Student: The target is a DUF4180 domain-containing protein. What sort of site does it offer a binder?

Tutor: It offers a patch of helices and adjoining loops, with aromatic side chains to pack against and backbone groups available for hydrogen bonds. All the structures and outcomes we discuss are computed predictions, and none comes from an experiment.

Student: Here is the target sequence: MPDVVRTRHGATVLMCAEDGPPITDEQSAVDLIGTLWGQDVRWLVLPVARLSEDFLVLRTRVAGAVVQKFQQYGFAVAVVGDITEQVAASTALRDFVYESNRGRQLWFVADEAELDARLSAAA

The starting binder is this nanobody: QWQLVESGGGLVQAGGSLRLSCTASGRISSSTIMGWYRQTAGNEREWVAYINRDGDAIYADSVKGRFTISRDNAKNTVYLQMNSLKPEDTAVYYCAATSFIVEGGYRIRRQHSWGQGTPVTVSS

A model of the two together, with the target as the first chain:
């Protein structure tokens, strides 16, 4: 399935498909950014399946590197999917998810209903 | 608002080199990110390279290792050094600049500007 640009709650978002090129490092983030240049996309909505396993393992620094690259280009990121097991296994990830969800640049949400609730509240 | 003016395009043989320049003219504010796109006949524009104010550069896979982007902040100028040119690099090259509107400490919107383009032809 292709990635699709949508308007949701007054925000222009990129709804990324699960079967697209995986986001594994800075270069894969750069490749996605390059395809969006000139478009008024604010949020990149990434299913957990689109991310490498290392993304949720904070000591690898993959999440930090990838998210920082998107932020440098003015993209906020919403990760959609069930990460309950990963959060239960890592206090560092749990704390990171909690602090990220208090901001406006990186969200971890369980499903699209939670995504929409956050987009609506942010509008 | 500023205008972007490209120069340095032309005809070059395959394997050769060319340097493009893009100068922001008029009353300029510093843009956070400047870069290059290119467009071949009948195709969509593709990004080539970007560089932020601090000199951190990113490149498309098709040009990585052959092209180098650099920036002279004092002159409000970005350069694209193109080495080991191939016929498939033939395109109109466009300078681009992106600035951000910041609210509450966050980058919330992008404002994007384009140059007029400078043609590059790489002969076999």
């Amino acid at each position: 399935m292709p990635d699709v640009v949508r308007t949701r709650h007054g925000a222009t978002v990129l709804m990324c498909a699960e079967d697209g090129p995986p986001i594994t490092d800075e270069q894969s983030a750069v490749d996605l950014i390059g395809t969006l240049w000139g478009q008024d996309v604010r949020w990149l909505v990434l299913p957990v399946a689109r991310l490498s396993e290392d993304f949720l393992v904070l000591r690898t620094r993959v999440a930090g590197a990838v998210v920082q690259k998107f932020q440098q280009y003015g993209f906020a990121v919403a990760v959609v999917g069930d990460i309950t097991e990963q959060v239960a296994a890592s206090t560092a990830l749990r704390d990171f998810v909690y602090e990220s969800n208090r901001g406006r640049q990186l969200w971890f949400v369980a499903d699209e209903a939670e995504l929409d609730a956050r987009l609506s509240a942010a509008a | 608002q500023w205008q972007l003016v490209e120069s340095g395009g032309g005809l070059v043989q395959a394997g050769g080199s060319l340097r493009l320049s893009c100068t922001a003219s008029g009353r300029i504010s510093s843009s956070t990110i400047m870069g290059w796109y290119r467009q071949t006949a009948g195709n969509e524009r593709e990004w080539v390279a970007y560089i932020n104010r601090d000199g951190d550069a990113i490149y498309a896979d098709s040009v990585k290792g052959r092209f180098t982007i650099s920036r002279d902040n004092a002159k409000n100028t970005v350069y694209l050094q193109m080495n080991s040119l191939k016929p498939e690099d033939t395109a109109v090259y466009y300078c681009a600049a992106t600035s951000f509107i910041v609210e509450g400490g966050y980058r919330i919107r992008r404002q994007h500007s384009w140059g007029q383009g400078t043609p590059v032809t790489v002969s076999s």

With each chain numbered sequentially rather than by an antibody scheme, how do they meet?

Tutor: The target's W37 lies against binder Y37, Y50, T98, H112 and W114, and its Y73 against binder I33, Y50, I58 and F100. The binder's CDR3 loop also reaches the target loops around V41, G74 and R104. Each round alters the incumbent, the best binder so far.

Student: Round 1 makes the substitutions I108Y and H112Q in CDR3. What happens?

Tutor: I108 grazes target R42, while H112 hydrogen-bonds to target W37 and rests against it and G38. The variant ranks far better and becomes the incumbent. Y108 now packs against R42, and Q112 touches W37 without the hydrogen bond. The backbones of binder Y59 and R107 gain bonds to target Q27 and R42, respectively. A snugger fit around R42 may help, but neither substitution is tested alone.

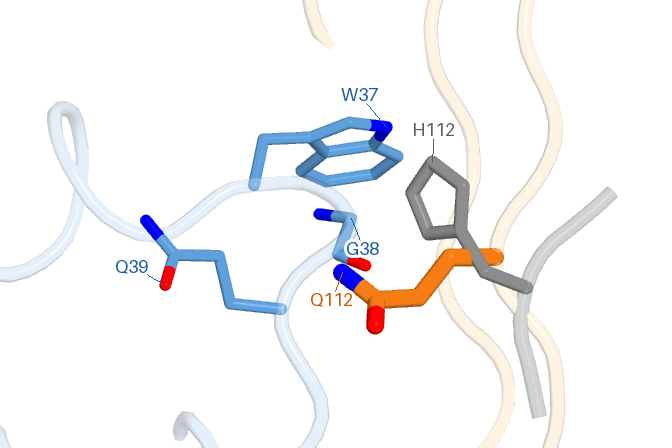
H112Q beside target W37, G38 and Q39, with the old side chain gray, the new one orange and target residues blue. Only one of the repeated predictions is pictured each time, with dashes for its possible hydrogen bonds; the text follows the consensus of the predictions, so the two can differ.

Student: What about F100M with R109Q, both in CDR3, in round 2?

Tutor: F100 lies on target Y73 and G74. R109 contacts those and F75, and hydrogen-bonds to the target backbone at Q39 and V41. The pair greatly underperforms in silico. No reliable pose emerges, so there are no new contacts to interpret.

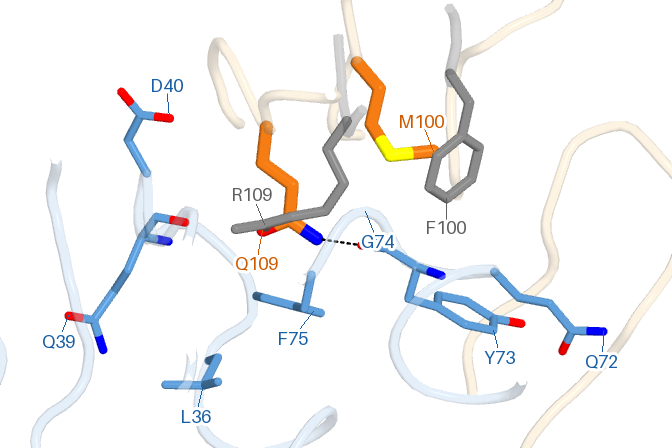
R109Q and F100M near target Q39, Y73, G74 and F75.

Student: Round 3 tries R107L alone. What does that arginine do?

Tutor: From CDR3, it leans on target Q72 and bonds to that residue's backbone, while its own backbone bonds to target R42. The variant scores below the incumbent. Leucine keeps the packing and the R42 bond, but its side chain cannot donate a hydrogen bond to Q72, which probably accounts for the drop.

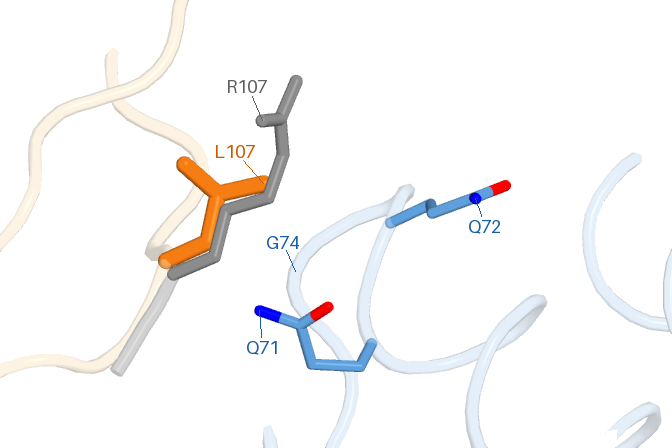
R107L with target Q71, Q72 and G74.

Student: And Y106V with R109Q in round 4?

Tutor: Y106, in CDR3, covers target G103, R104 and Q105 and bonds to the R104 backbone, while R109 holds the target backbone at Q39 and V41. Predicted affinity decreases sharply. V106 reaches only R104, and Q109 merely brushes target D40. The shorter side chains seem to give up more than a new salt bridge from binder D56 to target K69 returns.

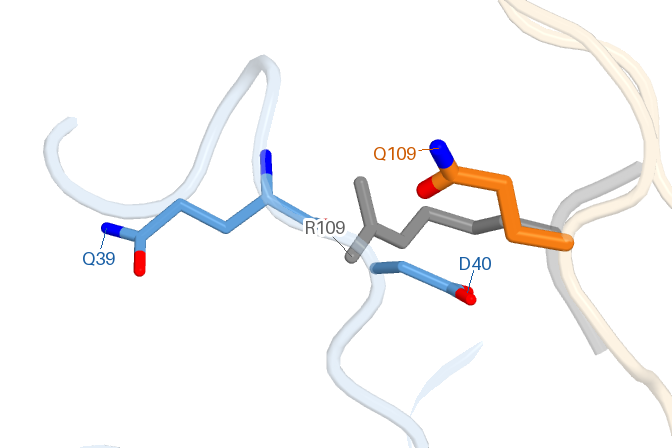
R109Q near target Q39 and D40, with the old binder laid onto the new pose.

Student: Round 5 takes F100M by itself. How does it fare?

Tutor: This removes the ring lying on target Y73 and G74, and the design ranks far worse. The pose shifts, M100 only skims target R42 and G74, and binder Y106 loses much of its hold around target R104. In this incumbent, the ring appears to steady the placement of CDR3.

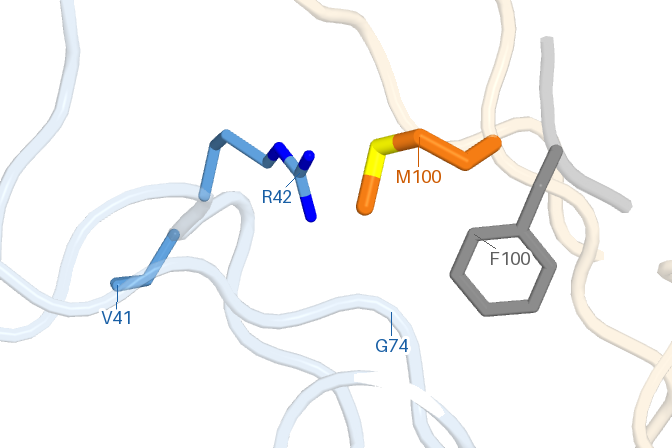
F100M near target V41, R42 and G74, with the old binder superimposed on the new pose.

Student: Round 6 combines R107L and R109Q. What follows?

Tutor: Both arginines bond to the target backbone, R107 at Q72 and R109 at Q39 and V41. Replacing them is predicted to impair binding severely, and the complex has no dependable pose. Losing those anchors together is a plausible cause.

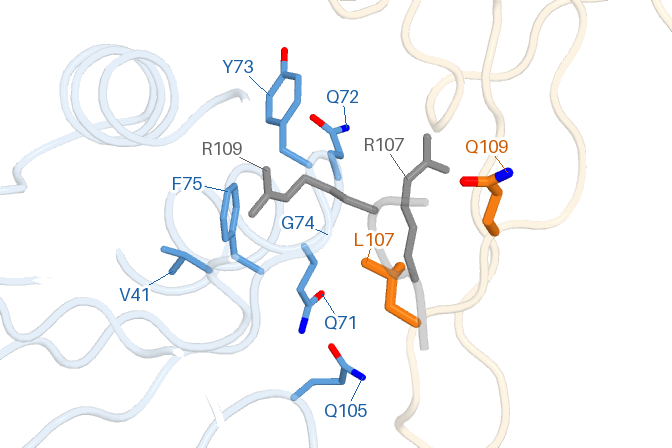
R107L and R109Q near target V41, Q72, Y73 and F75.

Student: What do T98I and F100M do in round 7?

Tutor: T98, in CDR3, sits against target W37, and F100 against target Y73 and G74. The variant scores far below the incumbent, with its placement uncertain. Since F100M alone is already costly here, this says little about isoleucine.

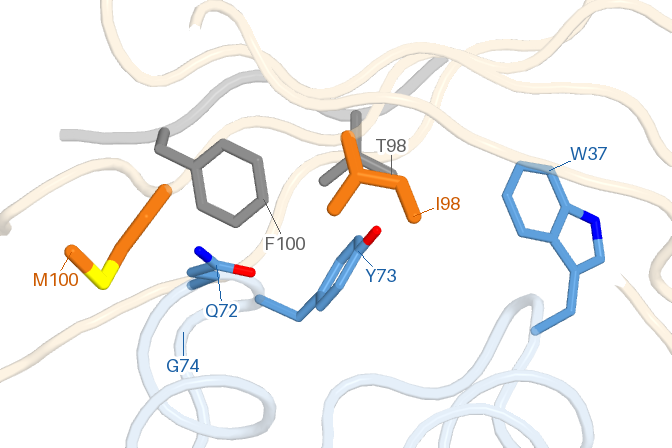
F100M and T98I with target W37, Q72, Y73 and G74.

Student: Round 8 brings S99P and Y106V. Do both CDR3 positions touch the target?

Tutor: S99 has no persistent contact, whereas Y106 spans target G103 to Q105. The design ranks worse. P99 also makes no lasting contact, and V106 retains only Q105. The lost aromatic surface may be responsible, though proline could also constrain the loop.

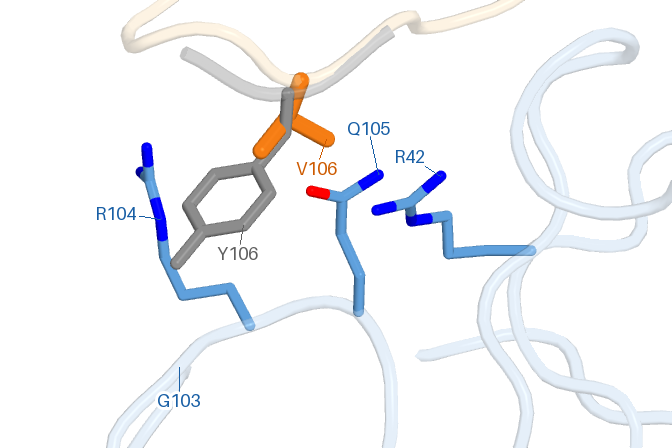
Y106V beside target R42, G103, R104 and Q105.

Student: How about A96F and T98F in round 9?

Tutor: These small residues at the start of CDR3 both nestle against target W37. Predicted affinity decreases steeply, and no pose can be trusted. Two phenyl rings may crowd the space that the tryptophan occupies.

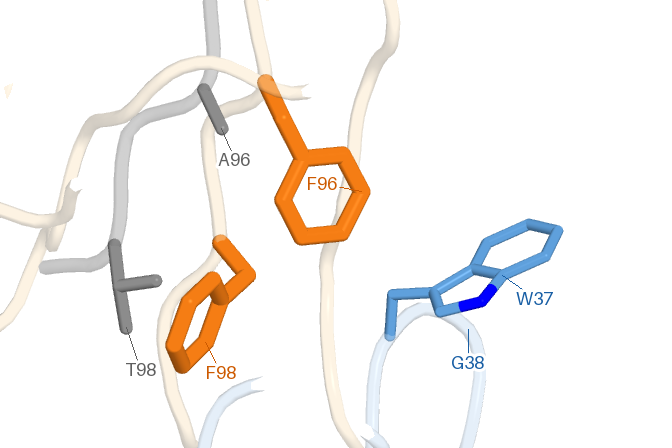
A96F and T98F beside target W37 and G38.

Student: Round 10 changes CDR3 with Y108R and Q111K. What is the result?

Tutor: Y108 rests on target R42, and Q111 has no stable partner. The variant underperforms in silico by a wide margin. K111 finds no partner either, while R108 puts a positive charge near R42, and binder R107 loses its backbone bond there. Charge repulsion is the likely explanation.

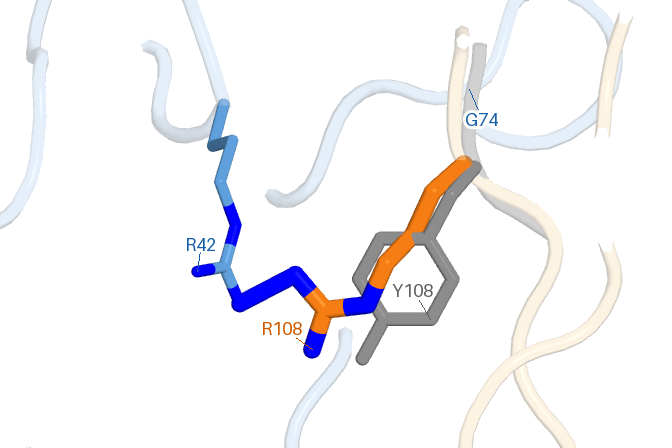
Y108R with target R42 and G74.

Student: Round 11 isolates R109Q. What does it show?

Tutor: R109 links the target backbone at Q39 and V41 with the stretch from Y73 to F75. This substitution alone ranks far worse and yields no convincing pose. Glutamine presumably lacks the reach and charge for that role, which could also explain the earlier pairs containing it.

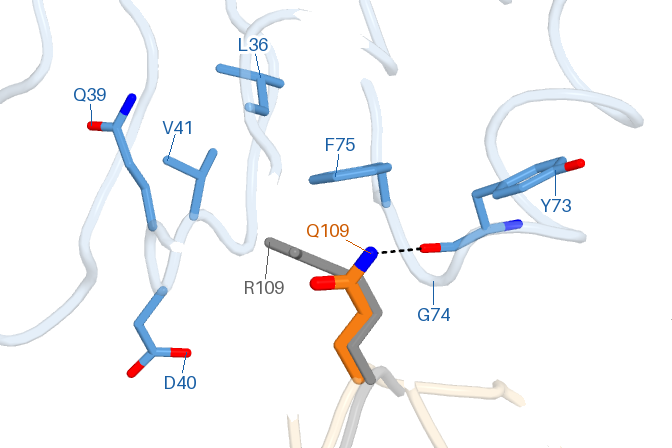
R109Q among target Q39, V41, Y73, G74 and F75.

Student: What comes of Y59Q and R107H in round 12?

Tutor: The backbone of Y59, in CDR2, bonds to target Q27, and R107 bonds to the backbone of target Q72. The pair is predicted to impair binding. Q59 hardly reaches Q27, and H107 keeps the backbone bond to target R42 but trades Q72 for Q71. Either loss could contribute.

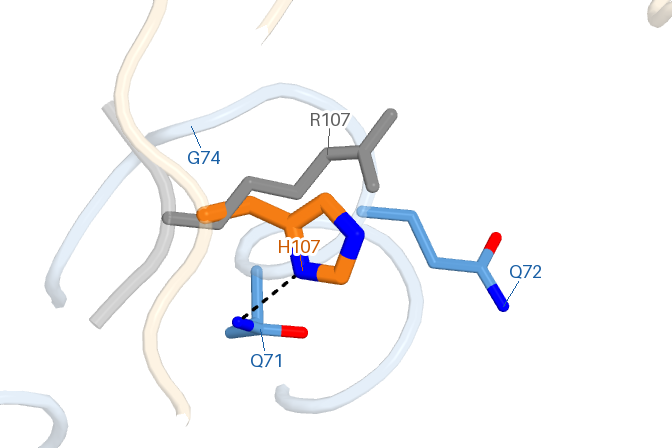
R107H near target Q71, Q72 and G74.

Student: Round 13 pairs I58N with Y106E. How does that compare?

Tutor: I58, in CDR2, touches target V30, and Y106 lies along target G103 to Q105. This design outperforms the round 1 incumbent in silico and replaces it. N58 keeps V30 and adds hydrogen bonds to target K69 and Y73, while E106 forms a salt bridge with target R104. The pose shifts, so binder Y50 gains a bond to the V30 backbone and binder R107 lets go of target R42 and Q72. Better polar pairing may explain the gain, but the credit cannot be divided.

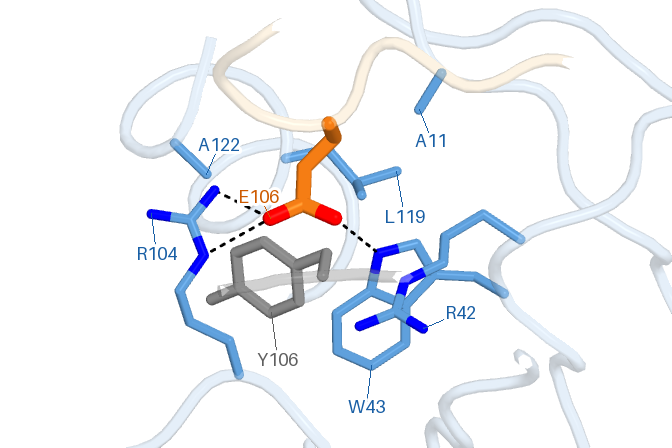
Y106E near target R42, W43 and R104, with the old binder laid onto the new pose.

Student: Round 14 tries Y50H and R107G. What do those positions touch now?

Tutor: Y50, in CDR2, bonds to the target's V30 backbone and contacts its V30, I33, G34, W37 and Y73. R107 just grazes target G10. The variant scores far below the new incumbent and has no reliable pose. The tyrosine's broad contact makes its loss the likelier cause, although glycine may loosen CDR3.

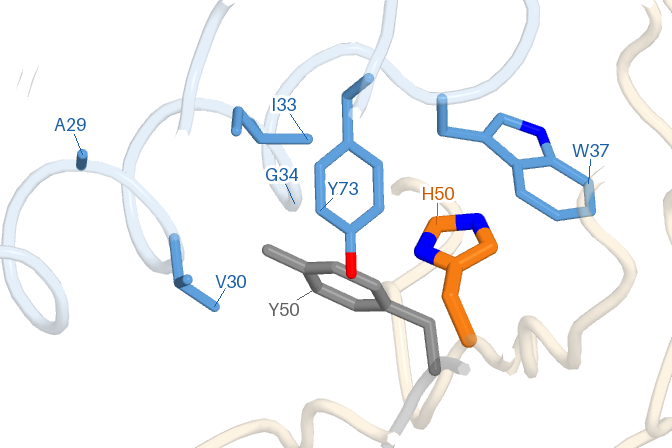
Y50H among target V30, I33, G34, W37 and Y73.

Student: And A97W with R110D, both in CDR3, in round 15?

Tutor: A97 lightly touches target W37. R110 lies against target D40 and F75, bonds to the target backbone at V41 and Y73, and bonds to D40 through its own backbone. Predicted affinity decreases. W97 still only brushes W37, and D110 has no lasting contact. A short, acidic side chain seems poorly suited to backbone carbonyls and the nearby D40.

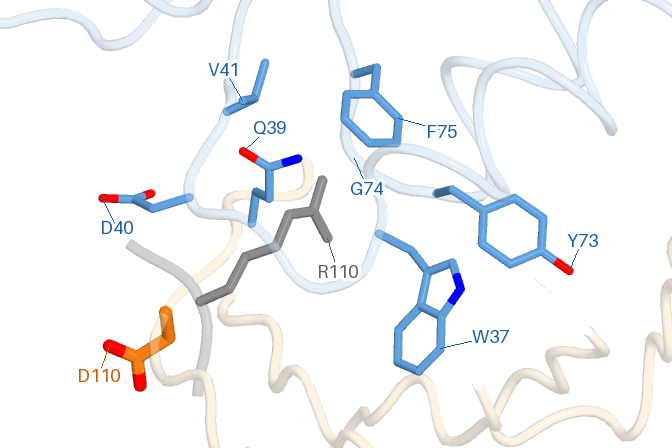
R110D near target D40, V41, Y73 and F75.

Student: Round 16 is Y50N alone. What is predicted?

Tutor: The tyrosine stretches from the target helix at V30 to target W37 and Y73. Its replacement is predicted to impair binding greatly, leaving the pose undetermined. Asparagine can form hydrogen bonds but is probably too small to fill that space.

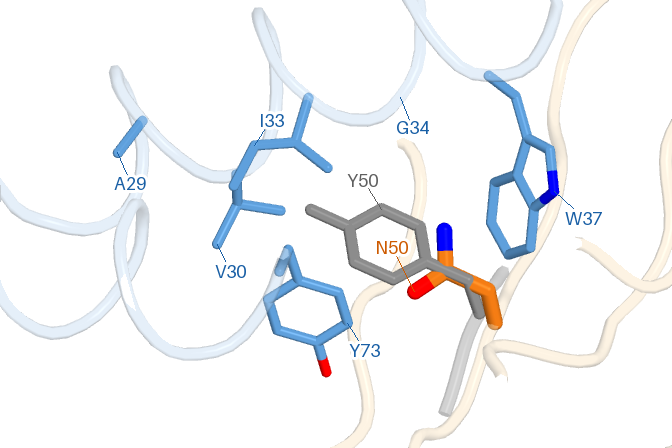
Y50N near target V30, W37 and Y73, with the variant laid onto the earlier design's pose.

Student: What about Y50V and R110I in round 17?

Tutor: Y50 sits among target V30, W37 and Y73, and R110 bonds to the target backbone at V41 and Y73. The design ranks far worse, without a credible pose. Neither new side chain can hydrogen-bond, which suggests that hydrophobic character alone is insufficient.

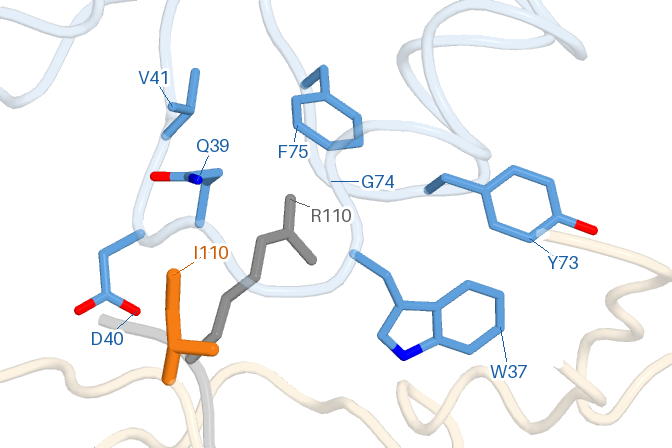
R110I near target D40, V41, Y73 and F75, with the variant placed on the earlier design's pose.

Student: Round 18 applies F100M to the current incumbent. What happens?

Tutor: F100 again rests on target Y73 and G74. The variant scores above the incumbent and takes its place. M100 packs against G74 only, and binder R110 gains contact with target Q39. Those small changes do not fully explain the reversal from round 5, but the shifted pose that comes with I58N and Y106E may accommodate a flexible side chain better.

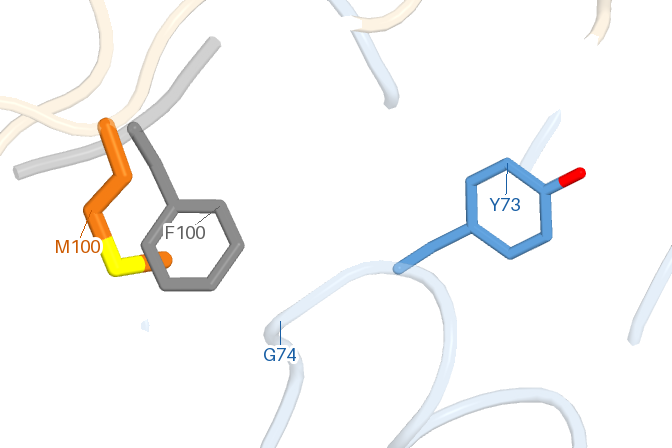
F100M beside target Y73 and G74.

Student: Which design is best overall?

Tutor: That one, which carries I58N, F100M, Y106E, I108Y and H112Q. It ranks far better than the start, and its interface is predicted with confidence.

Its sequence is: QWQLVESGGGLVQAGGSLRLSCTASGRISSSTIMGWYRQTAGNEREWVAYINRDGDANYADSVKGRFTISRDNAKNTVYLQMNSLKPEDTAVYYCAATSMIVEGGERYRRQQSWGQGTPVTVSS

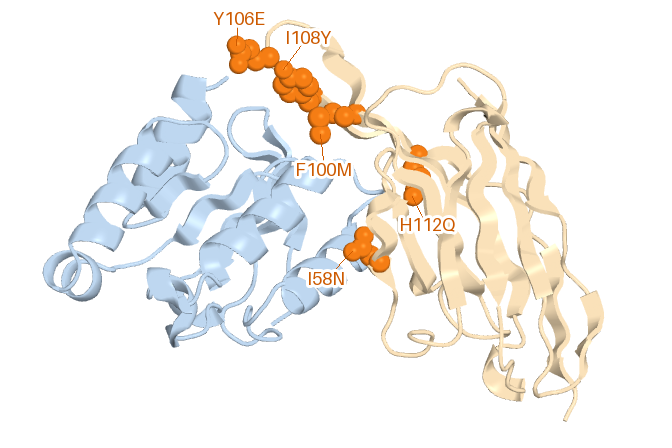
The whole final complex, with the target pale blue, the binder pale orange and side chains that differ from the start as orange spheres.

Student: So what does this target want from a binder?

Tutor: The predictions favor a close fit around target W37 and Y73. That means tyrosine at binder position 50, reaching both, and probably small residues at 96 and 98. They also favor polar CDR2 partners for target K69 and Y73, supplied by binder D56 and N58, and arginine at 110 to bond with the target backbone at Q39, V41, Y73 and G74.

Binder R107 and R109 matter in the earlier pose, though neither is a main contact in the final one. Binder N58, E106, Y108 and Q112 all arrive in pairs, so their individual value is uncertain. Position 100 depends on context, preferring phenylalanine before I58N and Y106E and methionine afterward.

The predictions argue against shrinking Y50 or shortening R109. On the weaker evidence of paired substitutions, they also disfavor bulky rings at 96 and 98, a positive charge at 108 beside target R42, and an acidic or purely hydrophobic side chain at 110.